Biochemist: The target is a TlpA family protein disulfide reductase from Alphaproteobacteria.

Target sequence: MARFKLAAPRKPMPDLEFLDADDKPMHLADLTGKVRLINLWATWCAPCVKEMPSLDRLQAALPKDQFLVLPISLDGPSKAKVAPFYRERKLDHLGIYFDKGRKAMSVLDVSLLPTSILVDRGGREVGRLEGDADWDAPEAIALIKAAM

Starting nanobody, numbered sequentially: QVQLVETGGGLVQAGGSLRLSCAASGRTLSDDFMAWFRQAPGTEREFVALIAYNGFSFYADSVKGRFVISRDNDKNMAYLQMNSLKSEDTAIYYCGATRIIPFRESERVKVIDYWGQGTQVTVSS

Structure prediction before any mutation:
């Protein structure tokens, strides 16, 4: 069972450039004011796929003006691969995002998939979880509400 | 090097109240989750309540609405206000602290990094 490890102390996140569903650039720093759960994943990663429905339920359970799940796909910047995956699994509450230039793992110091990083409203890392999890578990919701 | 010391236990009549305190020393635990567990004779240690560093709290179903967890980060303290006590609340109560949050009930006790010695709460009928 994956275990969420709190950062102590919290540290500013490095800025990450990534892409939205239309291949437009986004920066993590531009999302200040929301608690963010960054999830690095790929369609070829079985444990990533296993947890995605729970991430969708988590997003649905919390106010969207305060909390955002960012599932950043490492499949390459192609909606054609990821969008059918979302439709098949009815991921109705999650946005589609792509890594740019294969940089997210190195920028975020991530060595395995899936990895999820919780970021507070001010852009500091609250902690991270390596591996898959049930993100709509009461503990997960409590953790995220504590960051809000 | 971290030490947790519980106080405030004792004997109380059913329907009464007690307030437990947990004093931490060795380092500041303001970034930690703090929790209360309890253990009755012949049972496993069970989760009671947890409080995050910013005051958000989470309770076991058996105590929800009766118990209130709180903390004072300036004093490095956590508290458990226990109201409407029942005989089934009789147990040794332990304070714990952790920076690892499991997403399964069965893992809650296993991730605690620091435990207190416990304080006895006895609820008489």
């Amino acid at each position: 069972m994956a275990r969420f490890k709190l950062a102590a102390p919290r540290k500013p996140m490095p800025d990450l450039e990534f892409l939205d569903a239309d291949d437009k650039p986004m920066h993590l720093a531009d999302l200040t004011g929301k608690v963010r759960l960054i999830n690095l994943w790929a369609t070829w990663c079985a444990p990533c796929v296993k947890e995605m429905p729970s991430l969708d339920r988590l997003q649905a359970a919390l106010p969207k003006d305060q909390f955002l799940v960012l599932p950043i796909s490492l499949d390459g910047p192609s909606k054609a691969k990821v969008a059918p995956f979302y439709r098949e699994r009815k991921l109705d509450h999650l946005g589609i995002y792509f890594d740019k230039g294969r940089k997210a793992m190195s920028v975020l110091d991530v060595s395995l998939l899936p990895t999820s990083i919780l970021v507070d409203r001010g852009g500091r890392e609250v902690g991270r979880l390596e591996g898959d999890a049930d993100w709509d578990a009461p503990e997960a919701i409590a953790l995220i509400k504590a960051a809000m | 090097q971290v030490q947790l010391v519980e106080t405030g236990g004792g004997l109380v009549q059913a329907g009464g109240s007690l307030r437990l305190s947990c004093a931490a020393s060795g380092r500041t635990l303001s970034d930690d989750f703090m929790a209360w567990f309890r253990q009755a004779p012949g049972t496993e240690r069970e989760f009671v309540a947890l409080i995050a560093y910013n005051g958000f709290s989470f309770y076991a179903d058996s105590v929800k609405g009766r118990f209130v967890i709180s903390r004072d980060n300036d004093k490095n303290m956590a508290y458990l206000q226990m109201n409407s006590l029942k005989s089934e609340d009789t147990a040794i109560y332990y304070c714990g602290a952790t920076r690892i949050i499991p997403f399964r009930e069965s893992e809650r006790v296993k991730v605690i990094d620091y435990w207190g010695q416990g304080t006895q709460v006895t609820v008489s009928s």

Structural biologist: Every structure and binding effect here is computed rather than measured, however plausible it seems.

Biochemist: What happens with F103H and R104I in the nanobody's CDR3?

Structural biologist: F103 nestles among target F4, L129, A133, W135, E139, A140 and L143, while R104 grazes M1 and E139. The pair is predicted to be very harmful, leaving no reliable binding pose. Polar histidine may suit that largely hydrophobic pocket poorly, though R104I could contribute.

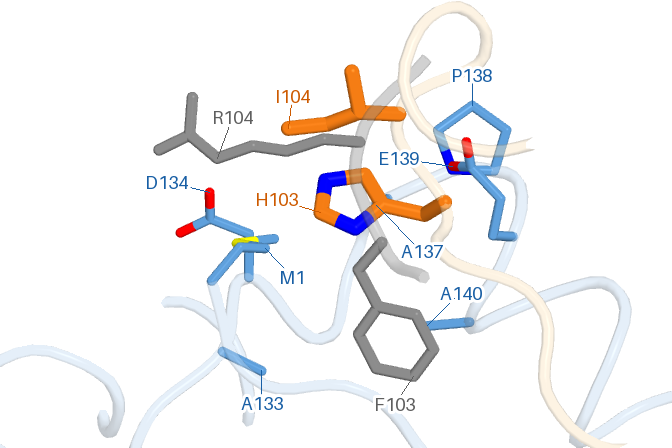
F103H and R104I overlaid on the starting pose near target M1, A133 and E139, with old side chains gray, new ones orange and target residues blue. The close-ups each come from a single predicted structure, whose polar contacts are dashed; the text counts only contacts that most of the models share.

Biochemist: How about Y53W in CDR2 with R108W in CDR3?

Structural biologist: Y53 hydrogen-bonds to target R10 and touches A146; R108 forms a salt bridge with target E139. Predicted affinity rises sharply, making this mutant the template, the base for further mutations. W53 spreads across target L6, R10, V126 and A146, and W108 rests on E139, whose hydrogen bond to binder E105's backbone is new. Broader nonpolar contact probably outweighs the lost polar bonds, but neither tryptophan can claim sole credit.

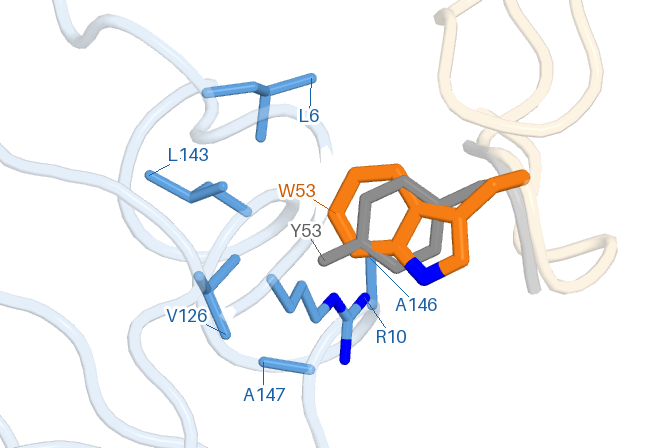
Y53W beside target L6, R10, V126 and A146.

Biochemist: And I100L with F103Y, both in CDR3?

Structural biologist: I100 lies against target R3, and F103 fills its pocket. These mutations are computed to be strongly unfavorable, and the pose becomes uncertain. Tyrosine's hydroxyl may be costly to bury, or leucine's different branching may disturb the loop.

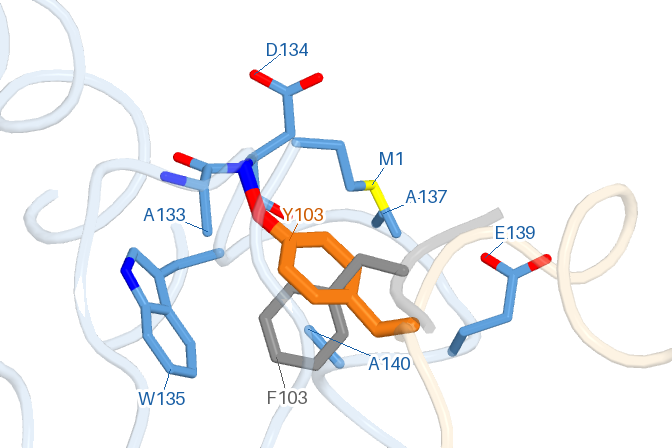
F103Y near target A133, W135 and A140.

Biochemist: What about F56Y in CDR2 and P102A in CDR3?

Structural biologist: F56 covers A142, K145 and A146 on a target helix; P102 only brushes target A2 and E139. Together they are expected to help, and this becomes the template. Y56 keeps the same partners and A102 remains peripheral, while binder E107 loses its salt bridge to target R3. The contacts don't explain the gain.

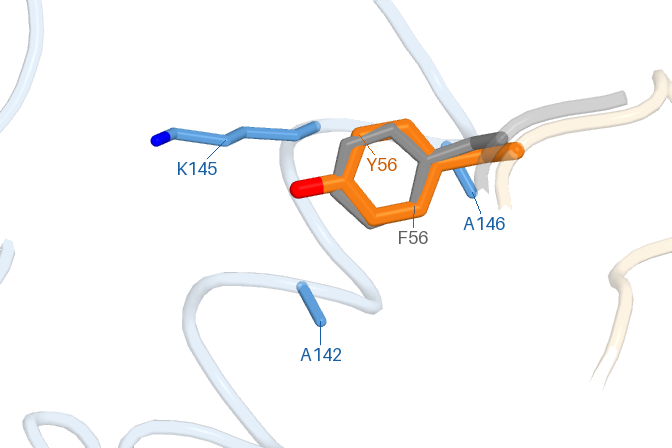
F56Y beside target A142, K145 and A146.

Biochemist: Suppose CDR3 takes I101L and E107P?

Structural biologist: I101 pairs its backbone with target F4 and touches F4 and L143; E107 leans on target M1. Predicted affinity falls steeply. L101 keeps the backbone bond but touches E139 and L143, and P107 has no stable partner. Binder R104 gains salt bridges to target D134 and D136, while E105 loses its bond to E139. Proline may be reshaping the loop, at a cost the new bridges don't cover.

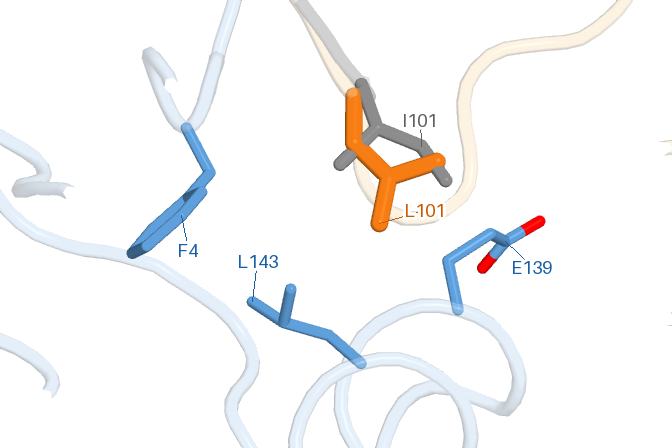
I101L among target F4, E139 and L143.

Biochemist: What if CDR2 goes back, with W53Y and Y56F?

Structural biologist: W53 spans target L6, R10, V126 and A146, and Y56 covers A142, K145 and A146. The reversal is expected to hurt badly. Y53 regains the R10 hydrogen bond but loses V126 and A146, and F56 loses K145. Coverage seems to matter more than that bond, though the two positions aren't separated.

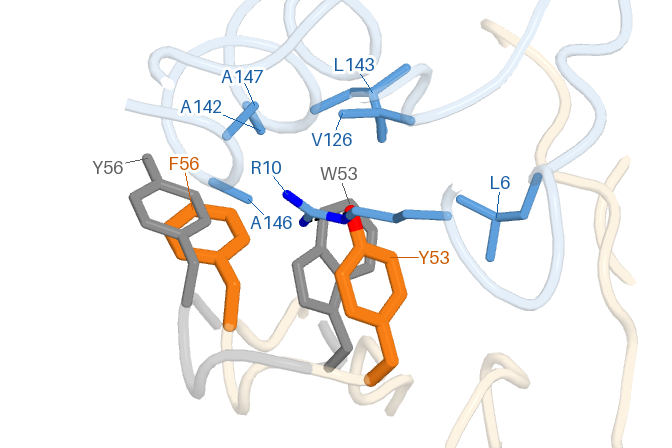
W53Y and Y56F near target L6, R10, V126, A142 and A146.

Biochemist: How do Y56L and I100D fare?

Structural biologist: Y56 sits on the target helix and I100 against target R3. Predicted affinity decreases greatly, with no dependable pose. Aspartate might seem a match for arginine, but it sacrifices nonpolar contact, as leucine may on the helix. Either could be responsible.

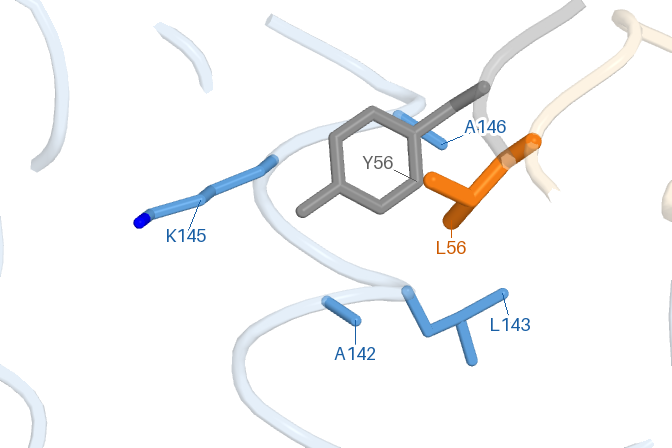
Y56L near target A142, K145 and A146.

Biochemist: And I100N with I101G?

Structural biologist: These isoleucines line the target's N-terminal strand, I100 at R3 and I101 at F4, also reaching L143. The mutant is computed to be highly unfavorable and cannot be placed with confidence. Both branched side chains are gone, and glycine's flexibility probably loosens the backbone pairing.

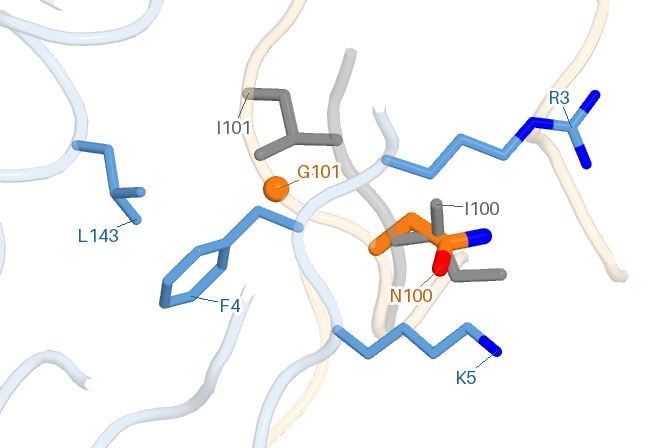
I100N and I101G overlaid on the template's pose near target R3, F4, K5 and L143.

Biochemist: What does F103Y do alongside R104E?

Structural biologist: F103 occupies the pocket by target W135, and R104 touches target M1. This combination is predicted to be severely harmful, and no convincing pose emerges. Besides the hydroxyl, it puts a negative charge near target D134, D136 and E139, which may repel it.

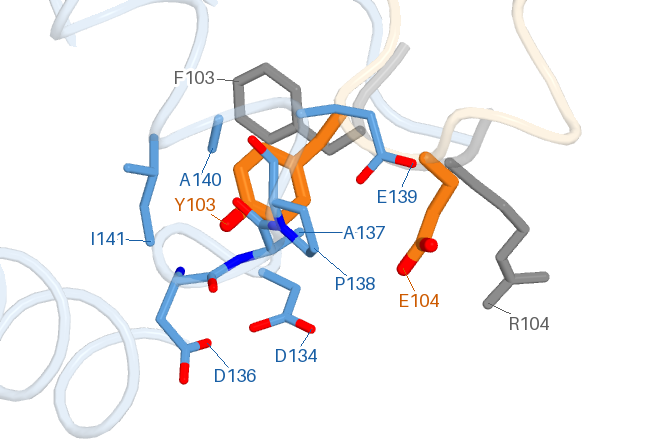
F103Y and R104E overlaid on the template's pose near target D134, D136 and E139.

Biochemist: What about R99Y and E105I in CDR3?

Structural biologist: R99 pairs its backbone with target L6 and touches L6 and A8. E105's backbone bonds to target E139, despite their like charges. Predicted affinity drops a long way. Both backbone bonds survive and I105 contacts E139 without the repulsion, but Y99's side chain touches only A8. Losing the contact with L6 may matter, though the contacts explain little of so large a drop.

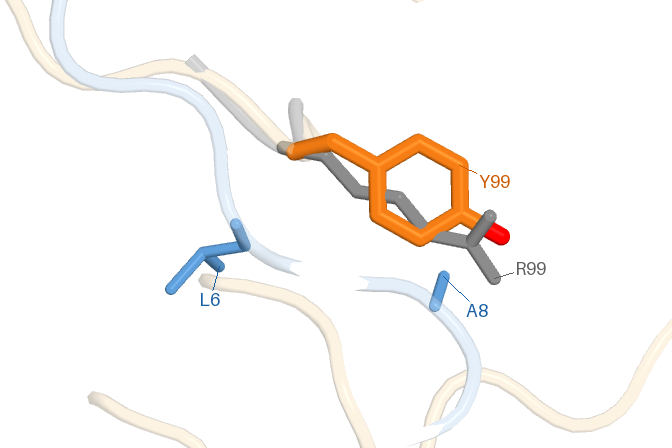
R99Y beside target L6 and A8.

Biochemist: And R99N with A102D?

Structural biologist: R99 reaches target L6 and A8, while A102 skims M1, A2 and E139. The changes are expected to hurt considerably. N99 holds L6 but loses A8, and D102 gains a salt bridge to target R3. Arginine's long chain may be needed to span both L6 and A8, or aspartate may sit badly near E139.

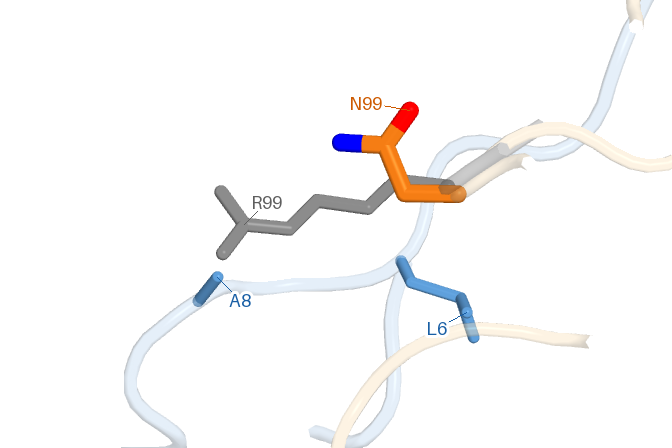
R99N beside target L6 and A8.

Biochemist: How does F103Y behave with R104K?

Structural biologist: Again F103 starts in the pocket and R104 against target M1. The result is computed to be very unfavorable, without a trustworthy pose. Lysine preserves the charge, and F103Y has fared this way with each partner, so the hydroxyl is the likeliest cause.

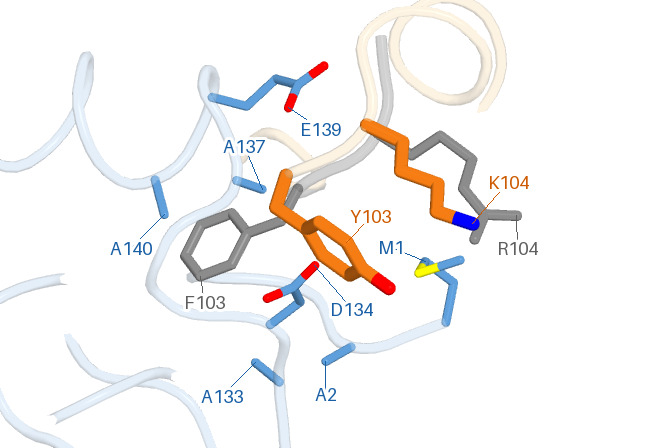
F103Y and R104K overlaid on the template's pose near target M1, A133 and E139.

Biochemist: What about I101F and K110N in CDR3?

Structural biologist: I101 touches target F4 and L143; K110 has no lasting partner. Predicted affinity increases, so this mutant is now the template. F101 retains the backbone bond to F4 and lies against E139 and L143, N110 grazes R3, and binder I100 picks up target K5. The ring may fill the space better, but L101 has the same partners and neither mutation appears alone, so the cause is uncertain.

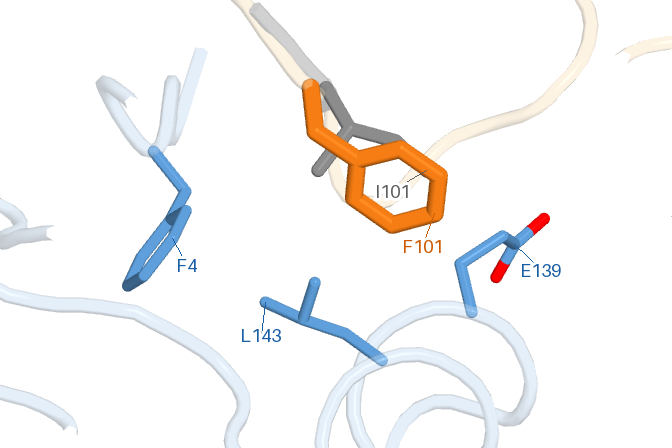
I101F among target F4, E139 and L143.

Biochemist: And F58P in CDR2 with F103V?

Structural biologist: F58 touches target A142. F103 fills its pocket and, in this template, also pairs its backbone with target A2. These mutations are predicted to be very harmful, and the pose is unresolved. Valine probably underfills the pocket, while proline may distort the binder's strand.

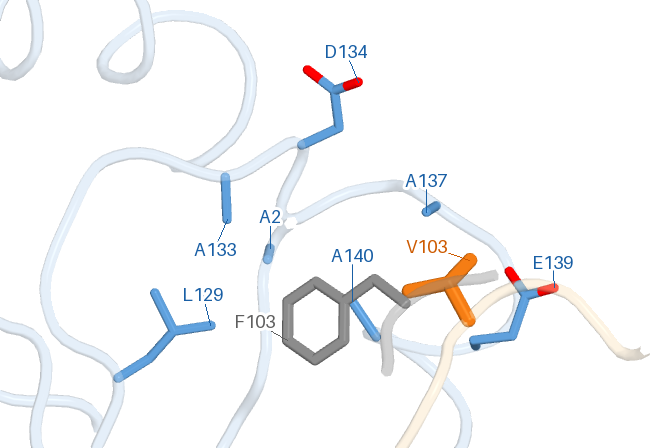
F103V overlaid on the template's pose near target A2, L129, A133 and A140.

Biochemist: What happens with F33V in CDR1 and R104N?

Structural biologist: F33 rests on target L6, and R104 on M1. Predicted affinity falls substantially. V33 scarcely reaches L6, N104 still touches M1, and binder I100 loses target K5. Small gains by CDR2 on the helix don't compensate. Reduced cover of L6 is a plausible cause, though arginine's lost charge may also count.

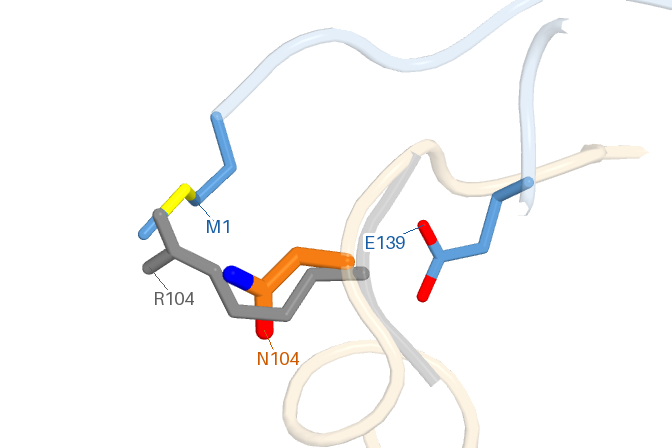
R104N near target M1 and E139.

Biochemist: Which design is best overall?

Structural biologist: The one carrying Y53W, F56Y, I101F, P102A, R108W and K110N. Its modelled interface is confident, and its predicted affinity is far above the starting nanobody's.

Final sequence: QVQLVETGGGLVQAGGSLRLSCAASGRTLSDDFMAWFRQAPGTEREFVALIAWNGYSFYADSVKGRFVISRDNDKNMAYLQMNSLKSEDTAIYYCGATRIFAFRESEWVNVIDYWGQGTQVTVSS

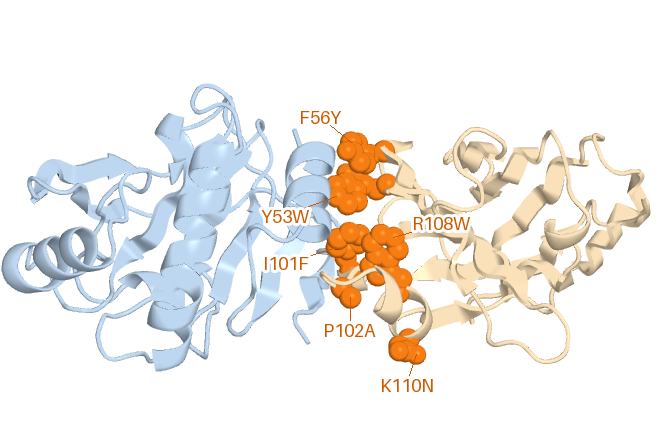
The final complex, with the target pale blue, the binder pale orange and side chains that differ from the start as orange spheres.

Biochemist: So what does this target want from a binder?

Structural biologist: The predictions favor a CDR3 whose backbone pairs with target A2, F4 and L6 through binder positions 103, 101 and 99, with phenylalanine at 103 filling the pocket around target F4, L129, W135 and L143. They favor aromatics around it: binder F33 and W53 over target L6, Y56 on the helix, and F101 and W108 by target E139. Isoleucine at 100 and arginine at 99 and 104 are best kept.

Since the mutations come in pairs, individual preferences remain inferences. The predictions argue against polar or smaller side chains at 103, shrinking the other hydrophobic contacts, new prolines or glycines in the binding loops, and giving up nonpolar coverage for a hydrogen bond or salt bridge.